# Reading an antibody interface with a Deinococcus monooxygenase

The starting design is an antibody Fv modelled against a mostly helical patch of antibiotic biosynthesis monooxygenase from Deinococcus.

Target: MVISLGYVTVPAEHHAQVSQMLSDLAARTRAEQGCLDYRVSHDLEVPGRFTLVETWNSVADMQTHLALPHIGPAVEALHALGARDLSVTAYEAGDPMTML

Starting design: VH: QVQLQQSDAELVKPGASVKISCKASGYDFTLAIMHWVKQKPEQGLEWIGYIYAGSDATKYNEKFKGKATLTADKSSSTAYMQLNSLTSEDSAVYFCKMWFHEYWGQGTTLTVSS VL: DIVMTQSQKFMSTSLGNRVSVTCKASQNIGLGVAWFQQKPGQSPKTLIYSASVRYSGVPDRFTGSGSGTDFTLTINNVQSEDLAEYFCQQLHSYPTTFGGGTKLEIK

A model of the two together, with the target as the first chain:
Amino acid sequence: MVISLGYVTVPAEHHAQVSQMLSDLAARTRAEQGCLDYRVSHDLEVPGRFTLVETWNSVADMQTHLALPHIGPAVEALHALGARDLSVTAYEAGDPMTML
Amino acid sequence: QVQLQQSDAELVKPGASVKISCKASGYDFTLAIMHWVKQKPEQGLEWIGYIYAGSDATKYNEKFKGKATLTADKSSSTAYMQLNSLTSEDSAVYFCKMWFHEYWGQGTTLTVSS
Amino acid sequence: DIVMTQSQKFMSTSLGNRVSVTCKASQNIGLGVAWFQQKPGQSPKTLIYSASVRYSGVPDRFTGSGSGTDFTLTINNVQSEDLAEYFCQQLHSYPTTFGGGTKLEIK
Repeated sequence: MVISLGYVTVPAEHHAQVSQMLSDLAARTRAEQGCLDYRVSHDLEVPGRFTLVETWNSVADMQTHLALPHIGPAVEALHALGARDLSVTAYEAGDPMTML
Repeated sequence: QVQLQQSDAELVKPGASVKISCKASGYDFTLAIMHWVKQKPEQGLEWIGYIYAGSDATKYNEKFKGKATLTADKSSSTAYMQLNSLTSEDSAVYFCKMWFHEYWGQGTTLTVSS
Repeated sequence: DIVMTQSQKFMSTSLGNRVSVTCKASQNIGLGVAWFQQKPGQSPKTLIYSASVRYSGVPDRFTGSGSGTDFTLTINNVQSEDLAEYFCQQLHSYPTTFGGGTKLEIK
């Protein structure tokens, strides 16, 4: 299992547009092969910062996702809307453990 | 800053093979998803496939399976496309194109002539 | 495969005019279209992603519109450097496919 943390920060004038773009992307992505979950949240402390929390069956499934034809254009669109600090980091994870 | 430099034009005979290179600079090549596109003057553009340079994972347009083979060399930051069993229909300009950052190589002209 | 149709192969206009290049998809692709400019002997250059989002450094006289199956690239205040061929591409599903192109001539 793979857990991925993504981050992106955008200017205030683009918050609503980027929120909609990332919401649509998350919904589409949850239907993909090997996507276990895909959630986008707004940072409570840094204005315009979004956090993406993703769970995938494998690194290979995540790489297939990143190569889908609409993902490159989505990243380019974020840059055109002033995105900064864009990053995505994946971690190999063991079996889930219930903690609460 | 990101640059994609393709190999020189090729003139080859039918039935031969050719290997076109695309050298990337100014980017971490292990993160690169390199696409290849064919352009014929009167028939427009066709997507051939991609390679994920870090994992060597590939995807091909079914039309080009068996015709094109995509590889990557991480140590030289170079993607390659091999075209086999060449015919006049393979005469075209071939582009590499980087994903996530909109960069195109300059194109490599392939002429297949008897 | 999704067929992208540019019904106008050639268009002619004058400096300062408005011109619209159209592209039709064979099925609903949402906003999954990009527009490219290609000048003779050069590589394609991206103008528009996601139907209407202008790529960095592209003049604001280039605008994209449409959704679903019908898409338009509009060039306002046409300049001499806009002499080029314009292509649409669907980026909705593999294999990604291109329109046949529209050559813009400036009188």

The prefixes H: and L: mark the binder's heavy and light chains, and unprefixed residues belong to the target. Numbering is sequential along each chain.

The site centres on a short loop, Leu68 and Pro69, and its flanking helices. Before the loop, H:Tyr52 and H:Ser55 meet Gln63, while H:Ile33 and H:Tyr50 cover Ala67. L:Leu91, L:Tyr94 and H:Trp99 gather around Pro69. Beyond it, H:Phe100 lies against Ile71, Gly72 and Val75, and L:Tyr49 against Pro73 and Glu76. L:His92 reaches Arg28 on another helix.

Every structure and outcome here is computed, and none comes from a measurement. Each variant is built from the running best and compared with it.

## Variant 1

What does H:Tyr50Arg do in CDR-H2?

Prediction: It underperforms the starting design badly in silico. The tyrosine rests on Ala67, but the arginine variant cannot be placed reliably. A flexible, charged chain probably covers alanine's methyl group poorly.

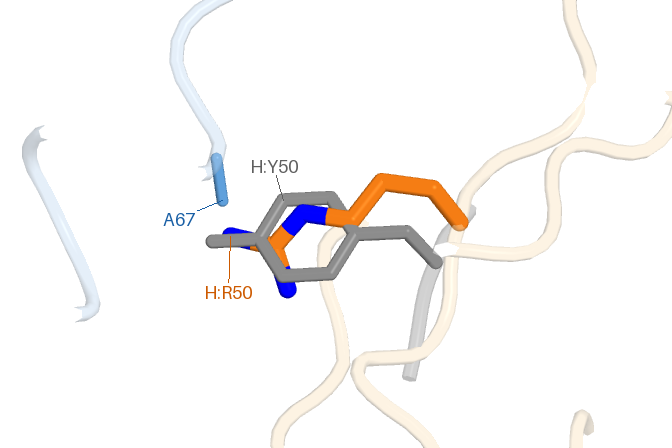
H:Tyr50Arg beside Ala67, with the old side chain gray, the new one orange and the target blue. The close-ups each come from a single predicted structure, whose polar contacts are dashed; only those that persist from model to model count as bonds in the text.

## Variant 2

How do H:Ile33Val in CDR-H1 and L:Ser93Asn in CDR-L3 fare together?

Prediction: The pair is far inferior by the score. The shorter valine keeps Ala67 but loses Leu66, and H:Trp99 leaves Pro73. Asparagine grazes Pro69, as serine does, and also Arg28. Thinner hydrophobic packing may be responsible, though neither swap is tested alone.

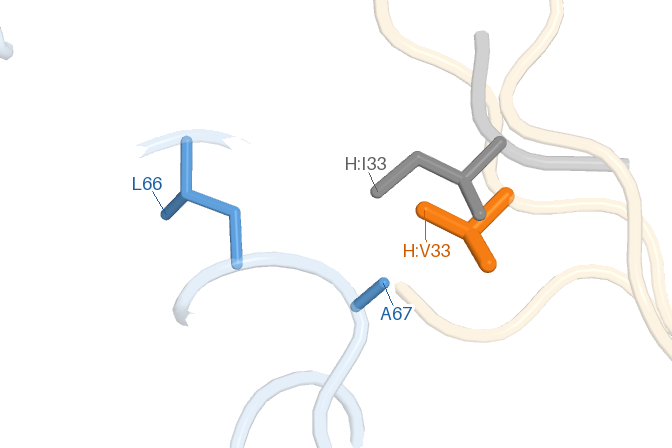
H:Ile33Val with Leu66 and Ala67.

## Variant 3

What follows from combining H:Tyr52Ser (CDR-H2), H:Glu102Gln (CDR-H3), L:Ser50Tyr (CDR-L2) and L:Tyr94His (CDR-L3)?

Prediction: This variant underperforms in silico. H:Ser52 loses Gln63, and H:Phe100 loses Ile71. L:His94 keeps Pro69 but gives up packing against Ala67 and Leu68, along with a hydrogen bond to the Ala67 backbone. New packing of H:Gln102 on Glu76 and L:Tyr50 on Met21 apparently cannot compensate.

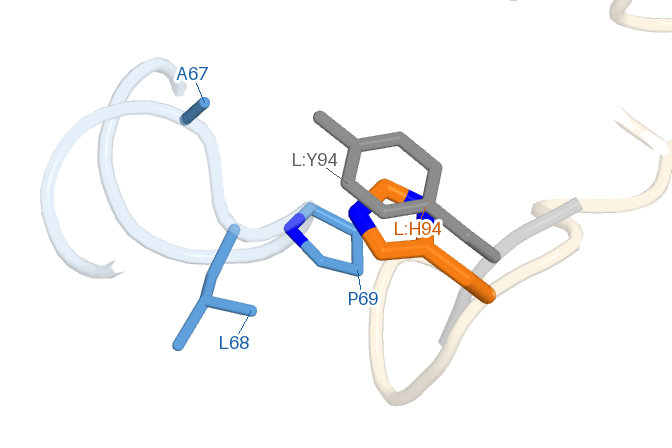
L:Tyr94His with Ala67, Leu68 and Pro69.

## Variant 4

How does a small hydrophobic residue, H:Tyr50Val, serve in CDR-H2?

Prediction: By the score it is far inferior. No dependable pose emerges to show what replaces the contact with Ala67. Since valine and arginine both fare poorly, the position may need a ring's reach and flat face.

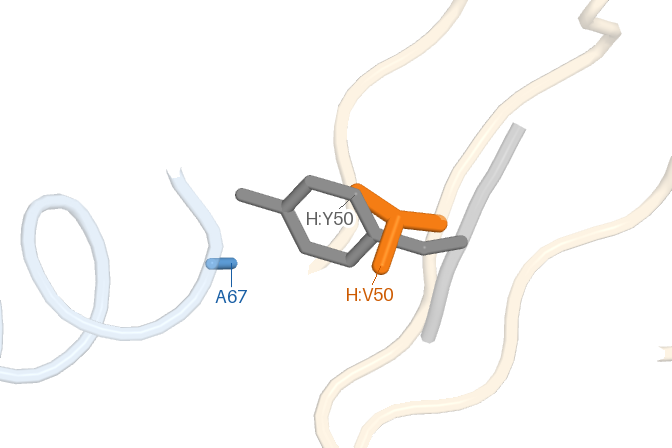
H:Tyr50Val beside Ala67.

## Variant 5

What happens with H:Ala57Met in CDR-H2 and L:Gly32Asp in CDR-L1?

Prediction: The pair outperforms the start by a wide margin in silico and becomes the running best. Neither original residue touches the target steadily. Methionine now stretches across Gln63 and Thr64, while aspartate forms a salt bridge with the positively charged Arg28. L:His92 also bonds to Arg28 through its side chain instead of its backbone. Both swaps extend the interface, so either or both could explain the gain.

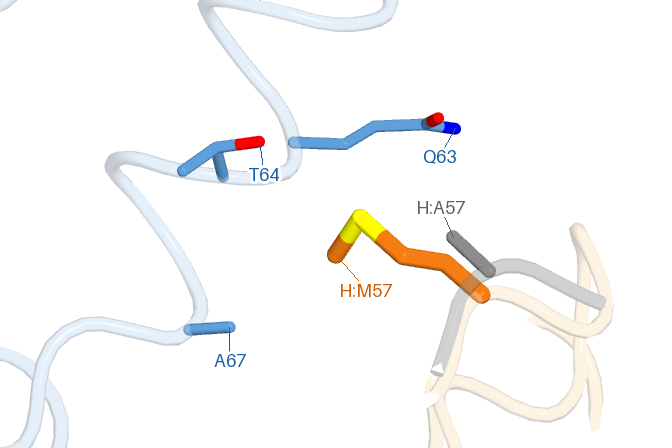
H:Ala57Met with Gln63, Thr64 and Ala67.

## Variant 6

Does enlarging a CDR-H3 ring through H:Phe100Trp matter?

Prediction: The score is about level, and phenylalanine stays. Tryptophan keeps Leu66, Ile71 and Val75 but loses Gly72. This hydrophobic patch seems to accept either ring without rewarding extra bulk.

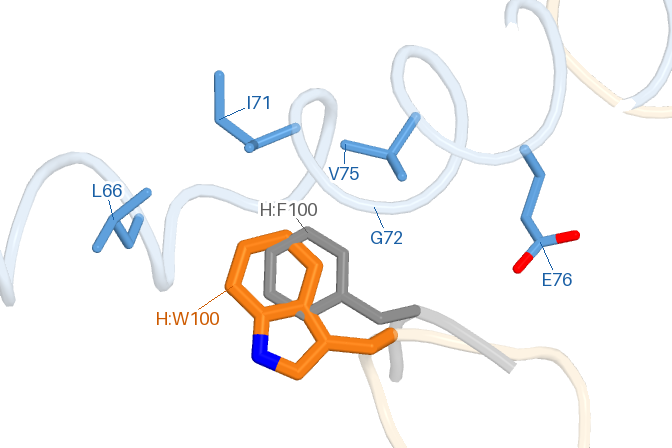
H:Phe100Trp with Leu66, Ile71, Gly72 and Val75.

## Variant 7

What comes of exchanging a ring for an amide in CDR-H3, through H:Trp99Gln?

Prediction: The variant is superior by the score and is carried forward. In the preceding running best, tryptophan rests only on Gly72. Glutamine keeps that contact, adds Ala67 and hydrogen-bonds to the backbones of Leu66 and Leu68. A slimmer polar group plausibly suits the exposed backbone where the helix ends.

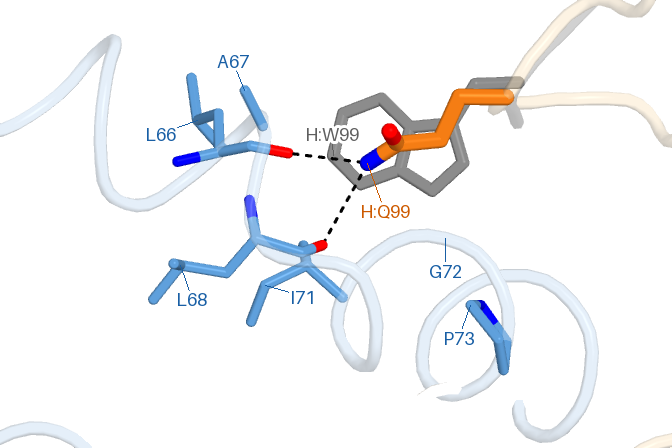
H:Trp99Gln with Leu66, Ala67, Leu68 and Gly72.

## Variant 8

How do H:Gln99His, H:His101Gly and H:Glu102Asp in CDR-H3 combine with L:Val53Ile in CDR-L2?

Prediction: Together they outperform the running best in silico, and all four are kept. H:His99 preserves both backbone bonds and the Ala67 contact, though not Gly72. H:Gly101 bonds to Glu76 through its backbone, where the histidine it replaces only brushes that residue. H:Asp102 loses a faint touch on Glu76, L:Ile53 retains Ala77, and L:Tyr55 now lies against Glu76. A better fit around this glutamate is a plausible cause, but no single swap can be credited.

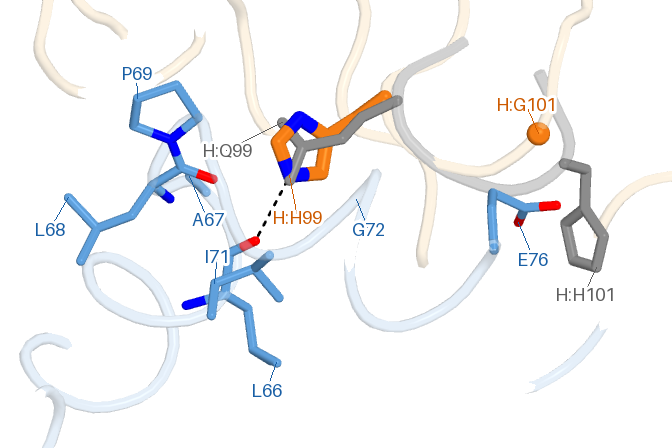
H:Gln99His and H:His101Gly with Leu66, Ala67, Leu68 and Glu76.

## Variant 9

What does removing a CDR-H2 hydroxyl through H:Tyr50Phe do?

Prediction: It roughly ties in silico, and tyrosine stays. Both rings cover Ala67. Set beside arginine and valine, this suggests that the ring matters and the hydroxyl is dispensable.

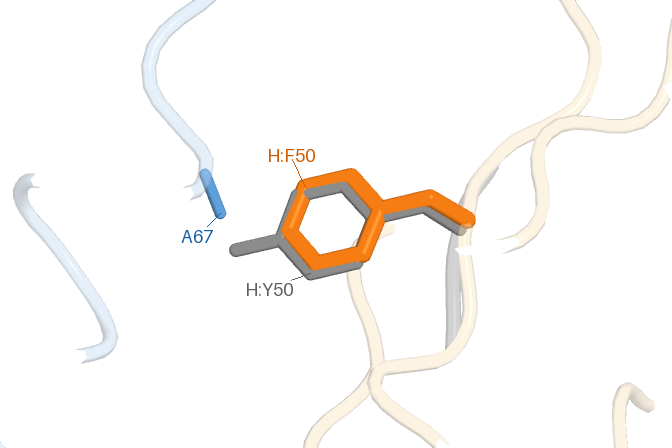
H:Tyr50Phe beside Ala67.

## Variant 10

How does CDR-L3 respond to the negative charge of L:Ser93Glu?

Prediction: The score hardly moves, so the swap is dropped. Both residues merely skim Pro69, and the carboxylate finds no partner.

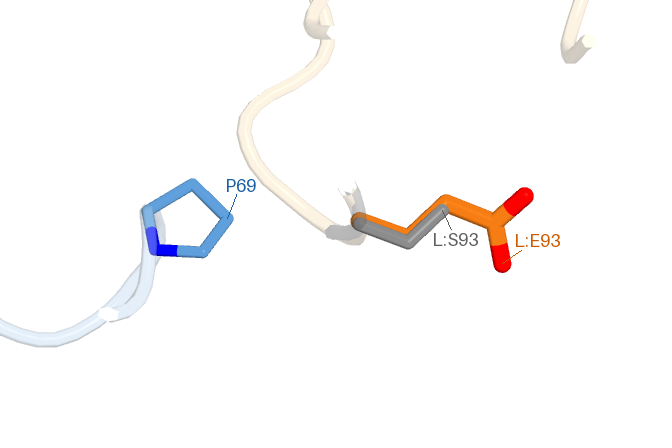
L:Ser93Glu near Pro69.

## Variant 11

What results from H:Tyr52His in CDR-H2 with L:Leu91Met in CDR-L3?

Prediction: The pair is comparable in silico and is not adopted. Histidine has less contact with Gln63 than tyrosine does. Methionine reproduces leucine's packing against Pro69 and Pro73 and its backbone-to-backbone bond with His70, apparently filling the same role.

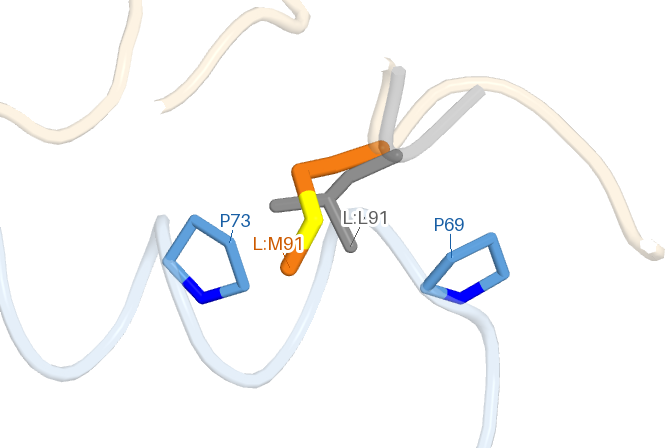
L:Leu91Met with Pro69 and Pro73.

## Variant 12

What if H:Tyr52Gln joins the CDR-L3 swaps L:Leu91Phe, L:His92Asp and L:Tyr94Phe?

Prediction: The result is about even by the score, and the running best stands. H:Gln52 adds a hydrogen bond to the Gln63 backbone, and L:Asp92 turns the hydrogen bond with Arg28 into a salt bridge. L:Phe91 keeps leucine's contacts, while L:Ile53 gains Leu81. L:Phe94 retains its packing but, lacking a hydroxyl, loses the bond to Ala67. These changes may cancel, or each may be small.

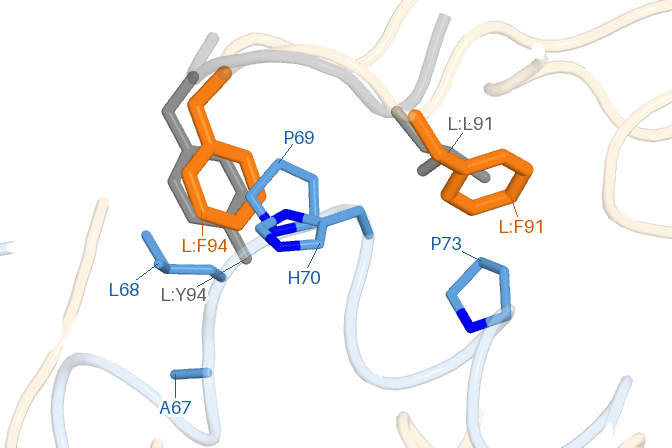
L:Tyr94Phe and L:Leu91Phe with Ala67, Leu68, Pro69, His70 and Pro73.

## Variant 13

How do H:Ala32Val (CDR-H1), H:His99Gln (CDR-H3), L:Leu91Tyr and L:His92Tyr (both CDR-L3) perform together?

Prediction: They roughly match the running best in silico, and none is kept. H:Val32, like alanine, has no stable contact. H:Gln99 holds both backbone bonds and regains Gly72. L:Tyr91 keeps the prolines but trades its His70 bond for packing, and L:Tyr92 bonds to Arg28 through its backbone. Much the same surface stays covered, which may explain the tie.

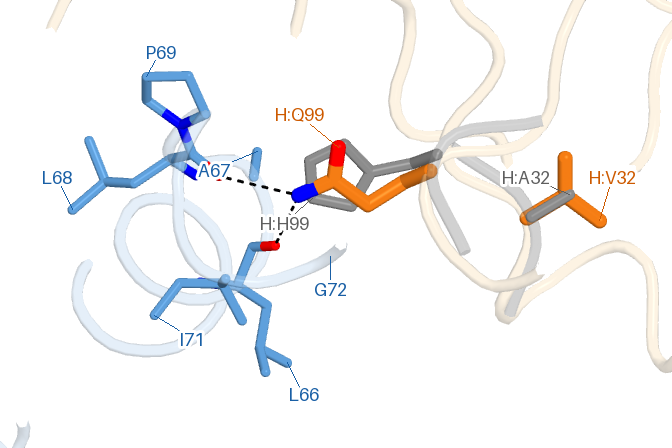
H:His99Gln and H:Ala32Val with Leu66, Ala67, Leu68 and Gly72.

## Variant 14

What do H:Ile33Phe in CDR-H1 and L:Arg54Leu in CDR-L2 change?

Prediction: Little changes by the score, and both are set aside. Isoleucine touches only Ala67 in the running best, whereas phenylalanine also reaches Leu66. Leucine, like arginine, just grazes Ala80. The contacts do not explain why the added packing earns nothing.

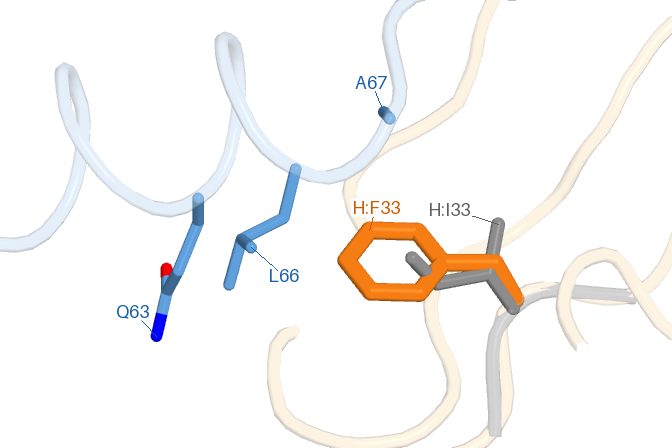
H:Ile33Phe with Gln63, Leu66 and Ala67.

## Variant 15

What if H:Ile33Phe is paired with L:Tyr55His in CDR-L2?

Prediction: This pair draws about level in silico, leaving the running best in place. Phenylalanine again adds Leu66, but L:His55 loses the tyrosine's contact with Glu76, and H:Met57 slips off Thr64. Gain and losses may offset each other.

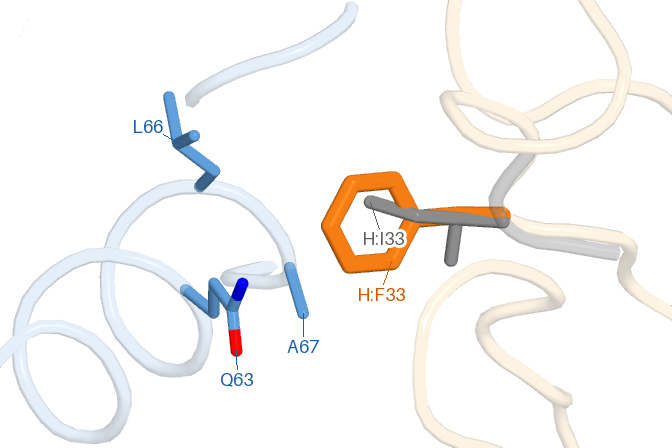
H:Ile33Phe beside Gln63, Leu66 and Ala67.

## Variant 16

How does the bulk of L:Ser93Trp affect CDR-L3?

Prediction: The variant is on par by the score, and serine remains. Even this large ring only brushes Pro69, suggesting that the side chain lies outside the packed interface.

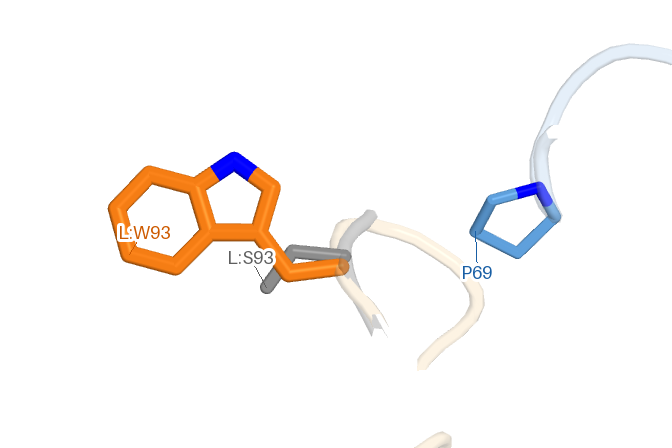
L:Ser93Trp near Pro69.

## Variant 17

What is the effect of H:Tyr52Phe in CDR-H2?

Prediction: It is essentially neutral in silico and is not retained. Either ring lies against Gln63, so the hydroxyl appears to contribute little.

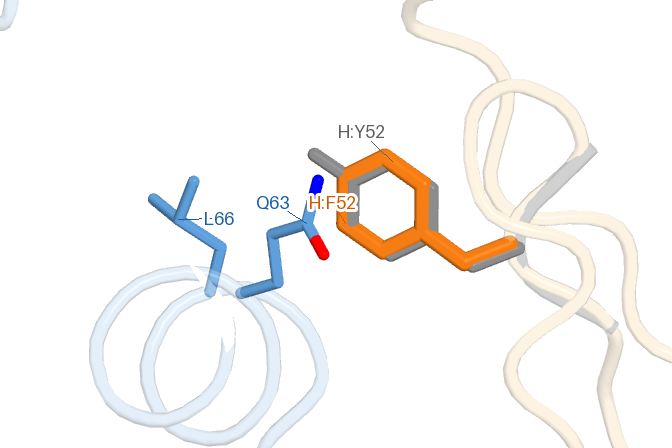
H:Tyr52Phe with Gln63 and Leu66.

## Variant 18

What does a positive charge in CDR-L3, L:Ser93Arg, bring?

Prediction: The score stays about the same, and serine is kept. Arginine makes the same glancing contact with Pro69, consistent with a position indifferent to charge.

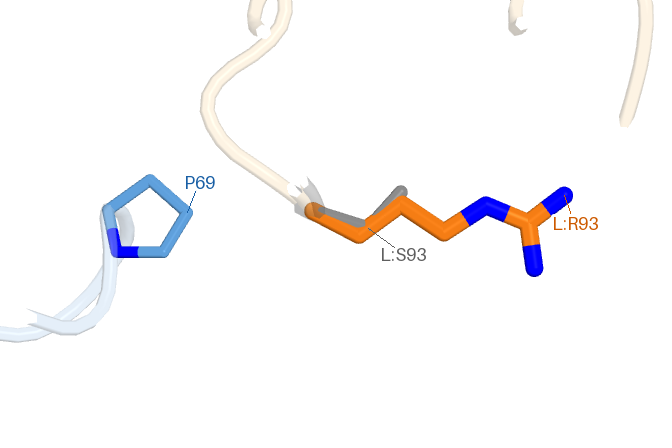
L:Ser93Arg near Pro69.

## The overall best design

Variant 8 is the overall best. It far outperforms the start in silico, and its interface is predicted with confidence. It carries H:Ala57Met, H:Trp99His, H:His101Gly, H:Glu102Asp, L:Gly32Asp and L:Val53Ile.

Final design: VH: QVQLQQSDAELVKPGASVKISCKASGYDFTLAIMHWVKQKPEQGLEWIGYIYAGSDMTKYNEKFKGKATLTADKSSSTAYMQLNSLTSEDSAVYFCKMHFGDYWGQGTTLTVSS VL: DIVMTQSQKFMSTSLGNRVSVTCKASQNIGLDVAWFQQKPGQSPKTLIYSASIRYSGVPDRFTGSGSGTDFTLTINNVQSEDLAEYFCQQLHSYPTTFGGGTKLEIK

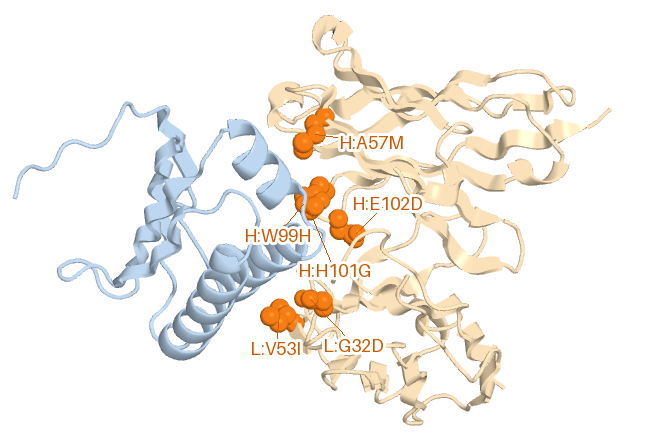
The final complex, with the target pale blue, the binder pale orange and side chains that differ from the start as orange spheres.

## What this target wants from a binder

At the centre, the predictions favor an aromatic ring at H:50 over Ala67, and histidine or glutamine at H:99 to bond with the Leu66 and Leu68 backbones. Large, mostly nonpolar side chains surround them: an aromatic at H:100 against Ile71 and Val75, leucine or a similarly bulky residue at L:91 against Pro69 and Pro73, and tyrosine or phenylalanine at L:94 along the loop.

At the edges, the favored design has methionine at H:57 across Gln63 and Thr64, aspartate at L:32 facing Arg28, and glycine at H:101 offering its backbone to Glu76. Each arrives with other swaps, so its own share is uncertain. L:93 accepts varied sizes and charges, and H:52 tolerates several side chains long enough to reach Gln63.

The predictions argue most clearly against arginine or valine at H:50. They also suggest caution about shortening H:33, H:52 or L:94, although that evidence comes only from combined swaps.